User: Which surface of the target, a DUF1311 domain-containing protein from Gammaproteobacteria, does this 94-residue minibinder cover?

Target: MIKLFVLLLMMSAVSKAEEVNCDNAFTTYDMNVCAGHDMEQADAKLDKYLTAAKERYVDEPDVVASLDKSQQAWLTYRQIYCDGIYDLWSDGTIRGVMFASCVIALTEQHTHQLWLDYLTYMDSTDPILPEPNLARMKETDPNHSSDD

Starting binder: NNSLELVGDITDKIVREGALAQVEFSFGDRTEENAKKLVKAFTEIVARDDINEDQAIHVLFQALKNFQKLGFTKLAEQIFALMQKANARLKAKN

Predicted complex (target, then binder):
């Protein structure tokens, strides 16, 4: 019993030592942790929005089949394009960071496109899911002002 | 958050000063005016030929991310151009 409590306390301390401030990540370790977290979040959000799009069109199997095929082609495109970005940068740890940044950016853009095309309505009805966060896009969208 | 801990692996003294300035920006008033001052500081750092370019690119990448998140698109483009300049010099040394 006492040995187990000591082990749990030591494991908690190790977990706290792995906390990273991703607004100020300057080390290779911190950048990799933050990039991994951001990639997981971007992929999870894509999965959520793609699933919602397919559910909305469940009674239209040609639409669902097209979403599946385009997703598969897009995953291949993402990998090939970001491999090129990796090759663009000098040998060292920055290549991995630039690759991850490419994957995150393309994934967020793809999720936003799916939202726009499949999860909105032509009228004032609220979208099925919130507009995915692209902070620079929020203030400059002439077709979807906050006044609508 | 101890600023020295956040920049602890940056050994180039000039690049480290740039990283500390970015930490101050992150914890201060993150206005476009203050972001412009940070870009000017990084421009002067990258203009030097006696810096560690690899460390500079890493610090610049963090600034790039922060400016993109804040919507400072033009300043983010300037940071990226500085990264490309430093990367070209690093590649030329190979």
């Amino acid at each position: 019993m006492i040995k187990l409590f000591v082990l749990l306390l030591m494991m908690s301390a190790v977990s706290k030592a792995e906390e990273v401030n991703c607004d100020n990540a300057f080390t290779t370790y911190d950048m990799n942790v933050c990039a991994g977290h951001d990639m997981e979040q971007a992929d999870a959000k894509l999965d959520k929005y793609l699933t919602a799009a397919k559910e909305r069109y469940v009674d239209e199997p040609d639409v669902v089949a097209s979403l599946d095929k385009s997703q598969q082609a897009w995953l291949t495109y993402r990998q090939i394009y970001c491999d090129g970005i990796y090759d663009l940068w000098s040998d060292g740890t920055i290549r991995g960071v630039m690759f991850a940044s490419c994957v995150i950016a393309l994934t967020e853009q793809h999720t936003h496109q799916l939202w726009l095309d499949y999860l909105t309505y032509m009228d004032s009805t609220d979208p099925i899911l919130p507009e995915p966060n692209l902070a620079r896009m929020k203030e400059t969208d002439p077709n979807h002002s906050s006044d609508d | 958050n101890n600023s020295l801990e956040l920049v602890g692996d940056i050994t180039d003294k000039i690049v480290r000063e740039g990283a500390l300035a970015q930490v101050e920006f992150s914890f201060g008033d993150r206005t476009e005016e203050n972001a412009k001052k940070l870009v000017k500081a990084f421009t002067e750092i990258v203009a030097r030929d006696d810096i560690n370019e690899d460390q500079a690119i890493h610090v610049l990448f963090q600034a790039l991310k922060n400016f993109q998140k804040l919507g400072f698109t033009k300043l983010a483009e300037q940071i990226f151009a500085l990264m490309q300049k430093a990367n070209a010099r690093l590649k030329a040394k190979n």

Model: It covers the target loop from C22 to T27, where several binder side chains surround F26, and a neighboring patch that includes target W89, S90, I94 and M98. All structures and binding effects here come from computation and may not hold in reality.

User: The first round combines Q22W and N87E. Binder Q22 rests on target F26, while binder N87 touches target W89 and hydrogen-bonds to S90. What happens?

Model: Computed binding goes down sharply from the start. No reliable pose emerges, and this pair alone cannot show which mutation is responsible.

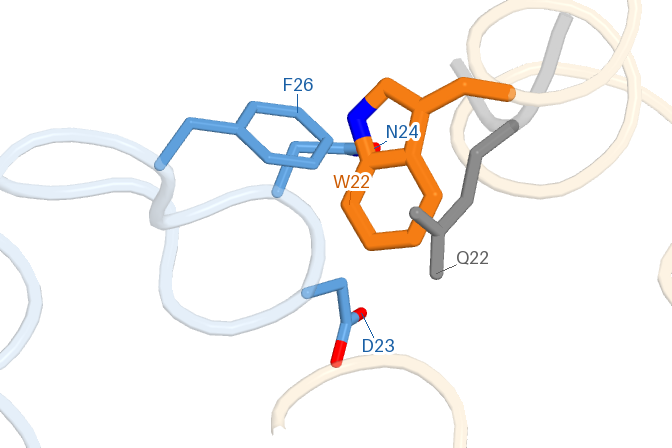
Q22W is overlaid on the earlier pose near target D23, N24 and F26, with the old side chain gray, the new one orange and target residues blue. Only one of the repeated predictions is pictured each time, with dashes for its possible hydrogen bonds; the text counts only contacts that most of the models share.

User: What about D9L with N87Q? Binder D9 sits in a loop against target T27, and binder N87 meets target W89 and S90.

Model: The pair is predicted to be strongly deleterious, leaving the binder's placement uncertain. Glutamine keeps asparagine's amide but may reach too far, though either mutation could be the cause.

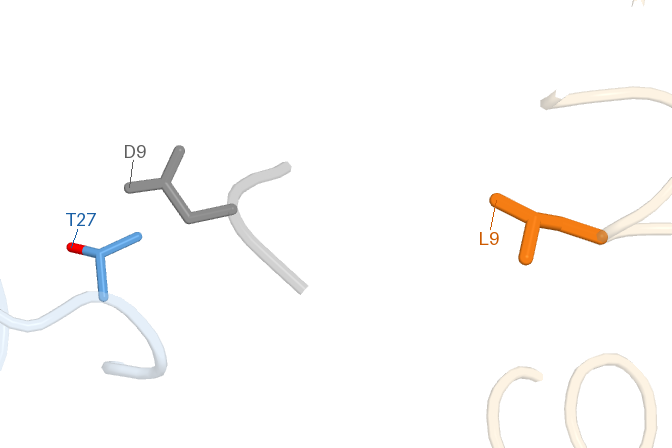
D9L is overlaid on the earlier pose beside target T27.

User: Binder V7, in helix 1, touches target F26. How does V7W fare?

Model: Computed binding falls far below that of the start, with no dependable pose. Tryptophan is probably too bulky for valine's space beside the target ring.

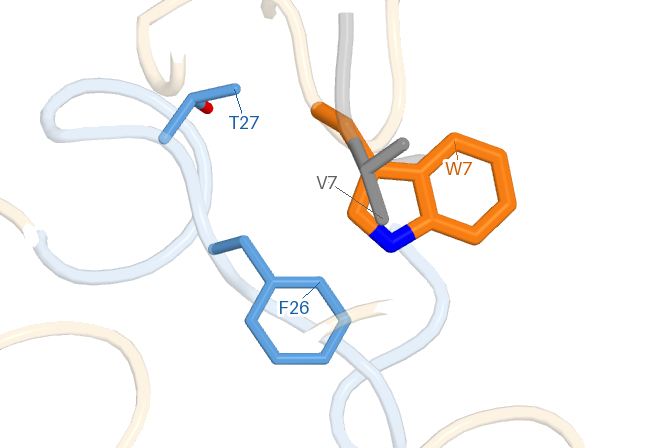
V7W is superimposed on the earlier pose with target F26 and T27.

User: And D9L alone, at the contact with target T27?

Model: It is predicted to be deleterious. Leucine finds no stable partner and the pose shifts. Binder R30 gains hydrogen bonds to target D23 and N24, but binder I10 and A19 leave target F26, which may cost more. The drop is milder than with N87Q included, suggesting that N87Q adds harm.

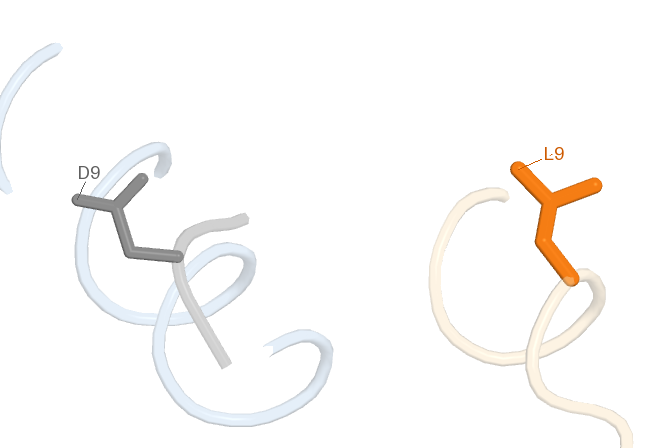
D9L is shown with the old binder overlaid on the new pose.

User: What does Q22Y do where binder helix 2 meets target F26?

Model: It sends computed binding steeply down, and no trustworthy pose remains. Both aromatic replacements here accompany large losses, so crowding is a plausible cause.

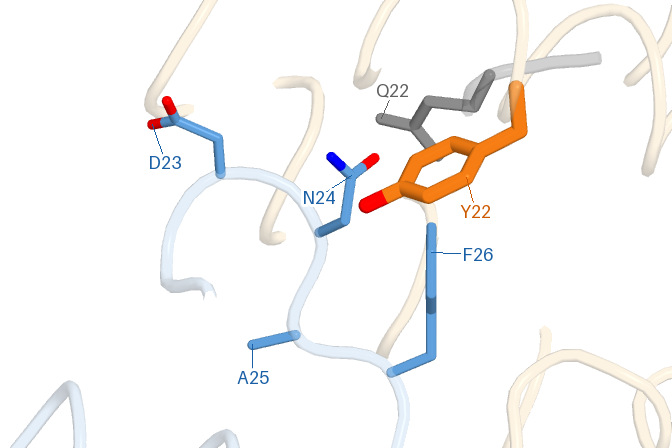
Q22Y is overlaid on the earlier pose near target D23, N24, A25 and F26.

User: Suppose N87E comes alone, changing the helix 5 contact with target W89 and S90.

Model: The prediction is strongly deleterious, again without a settled pose. Glutamate is longer, charged and unable to donate a hydrogen bond, so it likely suits target S90 poorly.

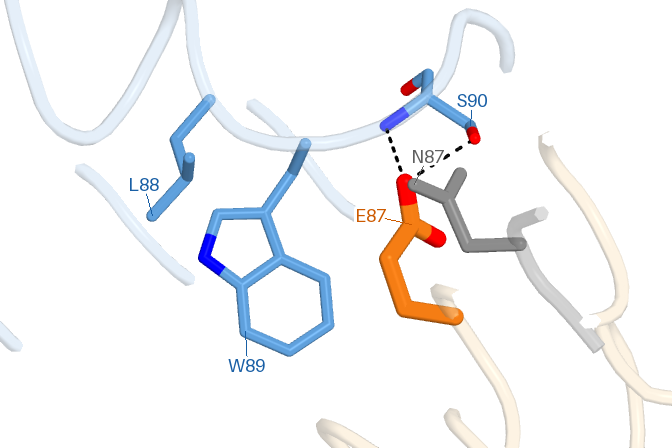
N87E appears beside target L88, W89 and S90.

User: How about D9N, a similarly sized replacement next to target T27?

Model: Computed binding goes down, so the start remains the current lead. Asparagine holds no lasting contact, the pose moves, and binder I10 and A19 again lose target F26. Since leucine also loses ground, aspartate's charge may help organize this binder loop.

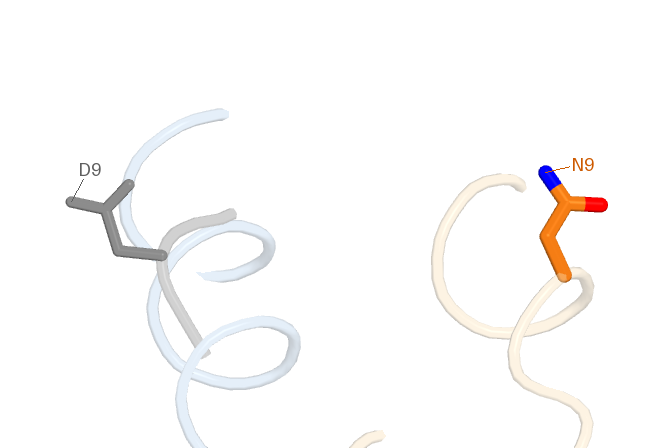
D9N is shown with the old binder superimposed on the new pose.

User: Binder I57, in helix 4, lies against target I94. What comes of I57L?

Model: Computed binding goes up, and this becomes the current lead. Leucine still touches target I94, while hydrogen bonds appear from binder D54 to target T93 and from binder Q68 to target E139. Moving the side chain's branch point may let the helix settle more comfortably.

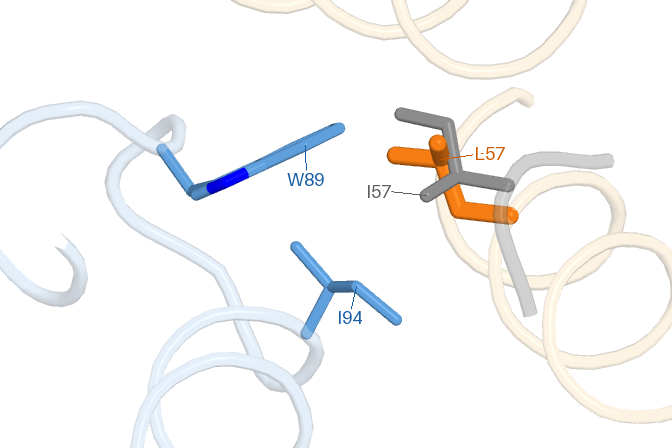
I57L is shown with target W89 and I94.

User: With I57L in place, what does D9L do at the target T27 contact?

Model: Here it is predicted to be strongly deleterious. Leucine again lacks a steady partner, binder L6 loses target N24, and binder I10 and A19 lose target F26. New hydrogen bonds from binder R30 apparently cannot compensate.

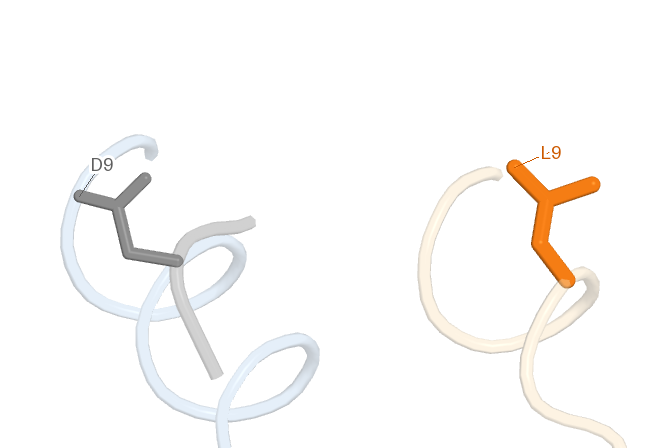
D9L is drawn with the old binder placed on the new pose.

User: This round pairs S26H with N66Y. Binder S26 hydrogen-bonds to target N24, and binder N66 to the backbone of target D23. What follows?

Model: Computed binding drops far below the current lead's. Histidine touches target F26 and tyrosine bonds to the backbone of target D23 and N24, but the pose shifts and binder L6, I10 and A19 lose their contacts on that loop. Either larger side chain could be displacing the binder.

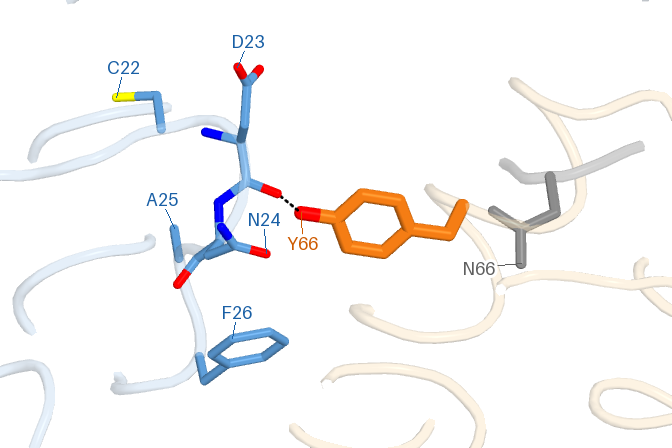
N66Y is shown along target C22 through F26.

User: In the current lead, binder H58 hydrogen-bonds to target T28 and T93 and lies against M31, T93 and I94. What about H58L?

Model: It is predicted to be beneficial and joins I57L in the current lead. Leucine keeps the packing without the hydrogen bonds. Binder L57 now reaches target W89, while binder D54 loses its bond to target T93. This largely greasy patch seems to reward nonpolar fit over polar bonds.

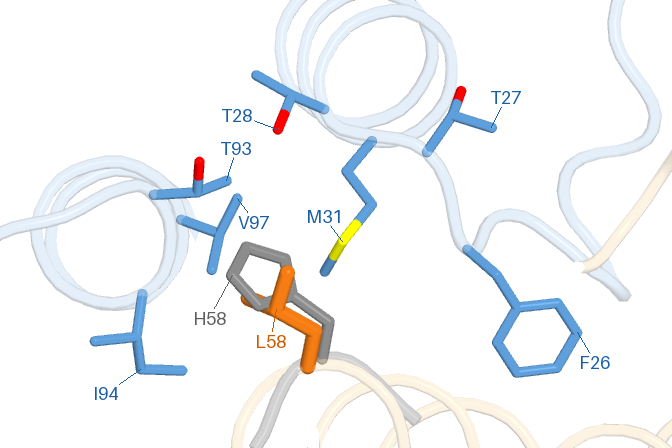
H58L is shown among target residues including T28, M31, T93 and I94.

User: Consider L58H with Q62S. Binder L58 touches target M31, T93 and I94, and binder Q62 hydrogen-bonds to the backbone of target C22, D23 and A25.

Model: Together they bring computed binding down. Histidine regains its bonds, but binder L57 loses target W89, and serine only touches target F26. Serine is probably too short to reach the loop backbone, though undoing H58L could itself explain the decline.

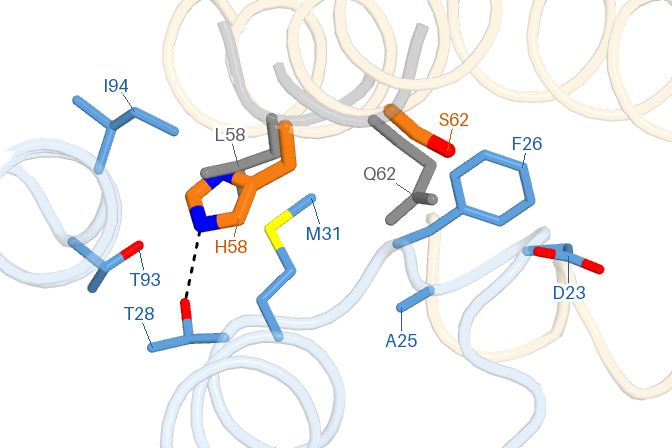
Q62S and L58H appear with target residues including D23, A25, F26, M31 and T93.

User: Binder E77, in helix 5, has no consistent target contact. Does E77R matter?

Model: It is predicted to be neutral and is not kept. Arginine bonds to the backbone of target E139 and touches P142, but these contacts may be too peripheral to add much.

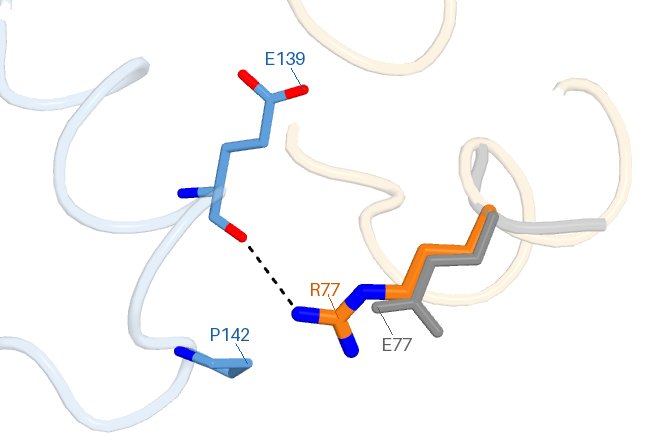
E77R is shown near target E139 and P142.

User: And F27E? Binder F27, in helix 2, only grazes target N21 and N24.

Model: Computed binding stays about level, and the current lead stands. Glutamate just brushes target N24, suggesting that this position contributes little.

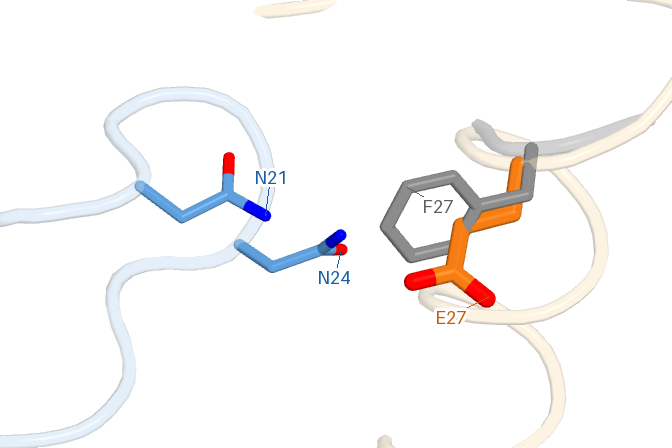
F27E appears beside target N21 and N24.

User: What if L64R, in helix 4, accompanies E77R? Neither original binder residue steadily touches the target.

Model: Computed binding goes up, and both mutations enter the current lead. Binder R64 lightly brushes target M98, S101 and E139, binder R77 bonds to the backbone of target E139, and binder F61 gains contact with target I94. Because E77R alone is neutral, L64R appears to matter, either by itself or in combination. Added positive charge near the acidic target E139 may explain it.

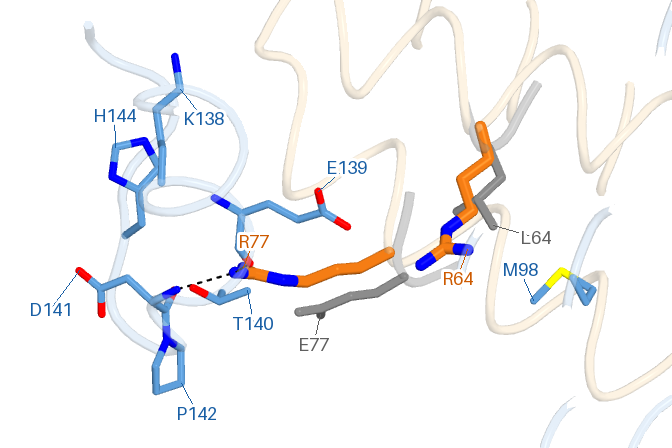
E77R and L64R are shown with target M98, K138 through P142, and H144.

User: How do A19I and Q62D fare? Binder A19 touches target F26, and binder Q62 bonds to the backbone of the same loop.

Model: They are predicted to be strongly deleterious. Isoleucine has no stable contact, aspartate only skims target A25 and M31, and binder V7, V23 and V59 all lose target F26. Aspartate lacks glutamine's reach and donor group, while isoleucine may crowd its neighbors, but their effects cannot be separated.

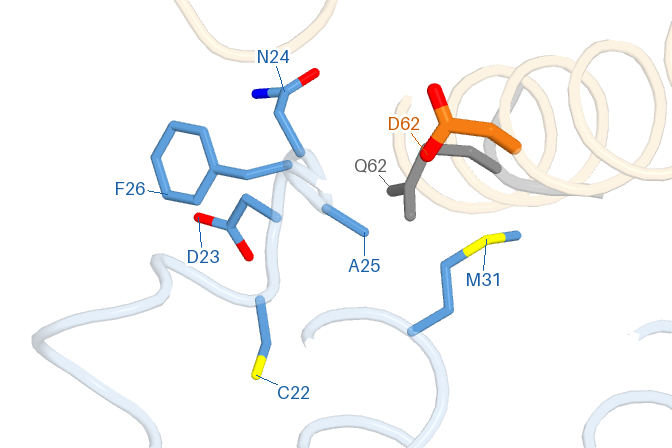
Q62D is shown with target C22 through F26 and M31.

User: Binder E5, in helix 1, makes no sustained target contact. What does E5K do?

Model: Computed binding is essentially unchanged, so the mutation is left out. Lysine finds no steady partner either, which likely explains why reversing the charge matters so little.

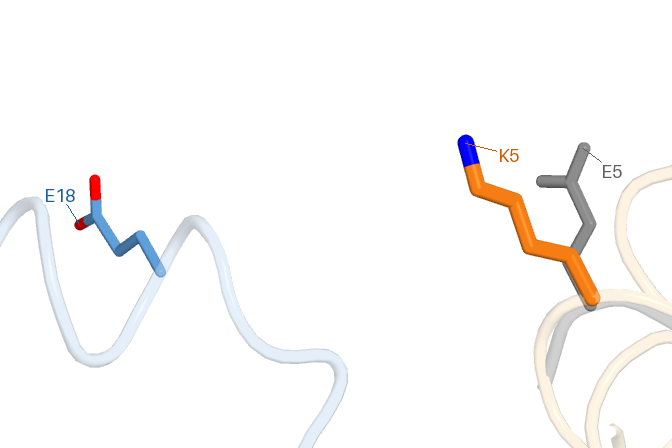
E5K is shown with target E18.

User: Which design ranks highest overall?

Model: The one carrying I57L, H58L, L64R and E77R, whose computed binding is far above the start's and whose interface is modelled with confidence.

Its sequence: NNSLELVGDITDKIVREGALAQVEFSFGDRTEENAKKLVKAFTEIVARDDINEDQALLVLFQARKNFQKLGFTKLARQIFALMQKANARLKAKN

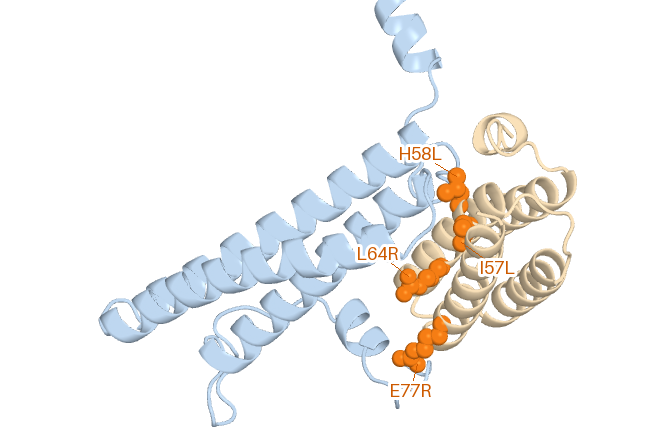
The whole final complex shows the target in pale blue, the binder in pale orange and the side chains that differ from the start as orange spheres.

User: What does this target want from a binder?

Model: The predictions favor a close enclosure of target F26 by binder V7, I10, A19, Q22, V23 and V59, with aspartate at binder position 9 beside target T27. They also favor amides of suitable length for the target's loop backbones: binder Q62 and N66 around target D23, and binder N87 at target S90.

On the nonpolar patch formed by target M31, W89 and I94, they prefer leucines at binder positions 57 and 58, next to binder F61. Near target E139, they favor arginines at binder positions 64 and 77 together.

They argue against large aromatics at binder positions 7 and 22 and against replacing binder D9 or N87. Shortening binder Q62 and enlarging binder A19, S26 or N66 also look unfavorable, though that evidence comes only from paired mutations. Wherever packing around target F26 is lost, new contacts elsewhere fail to rescue predicted binding.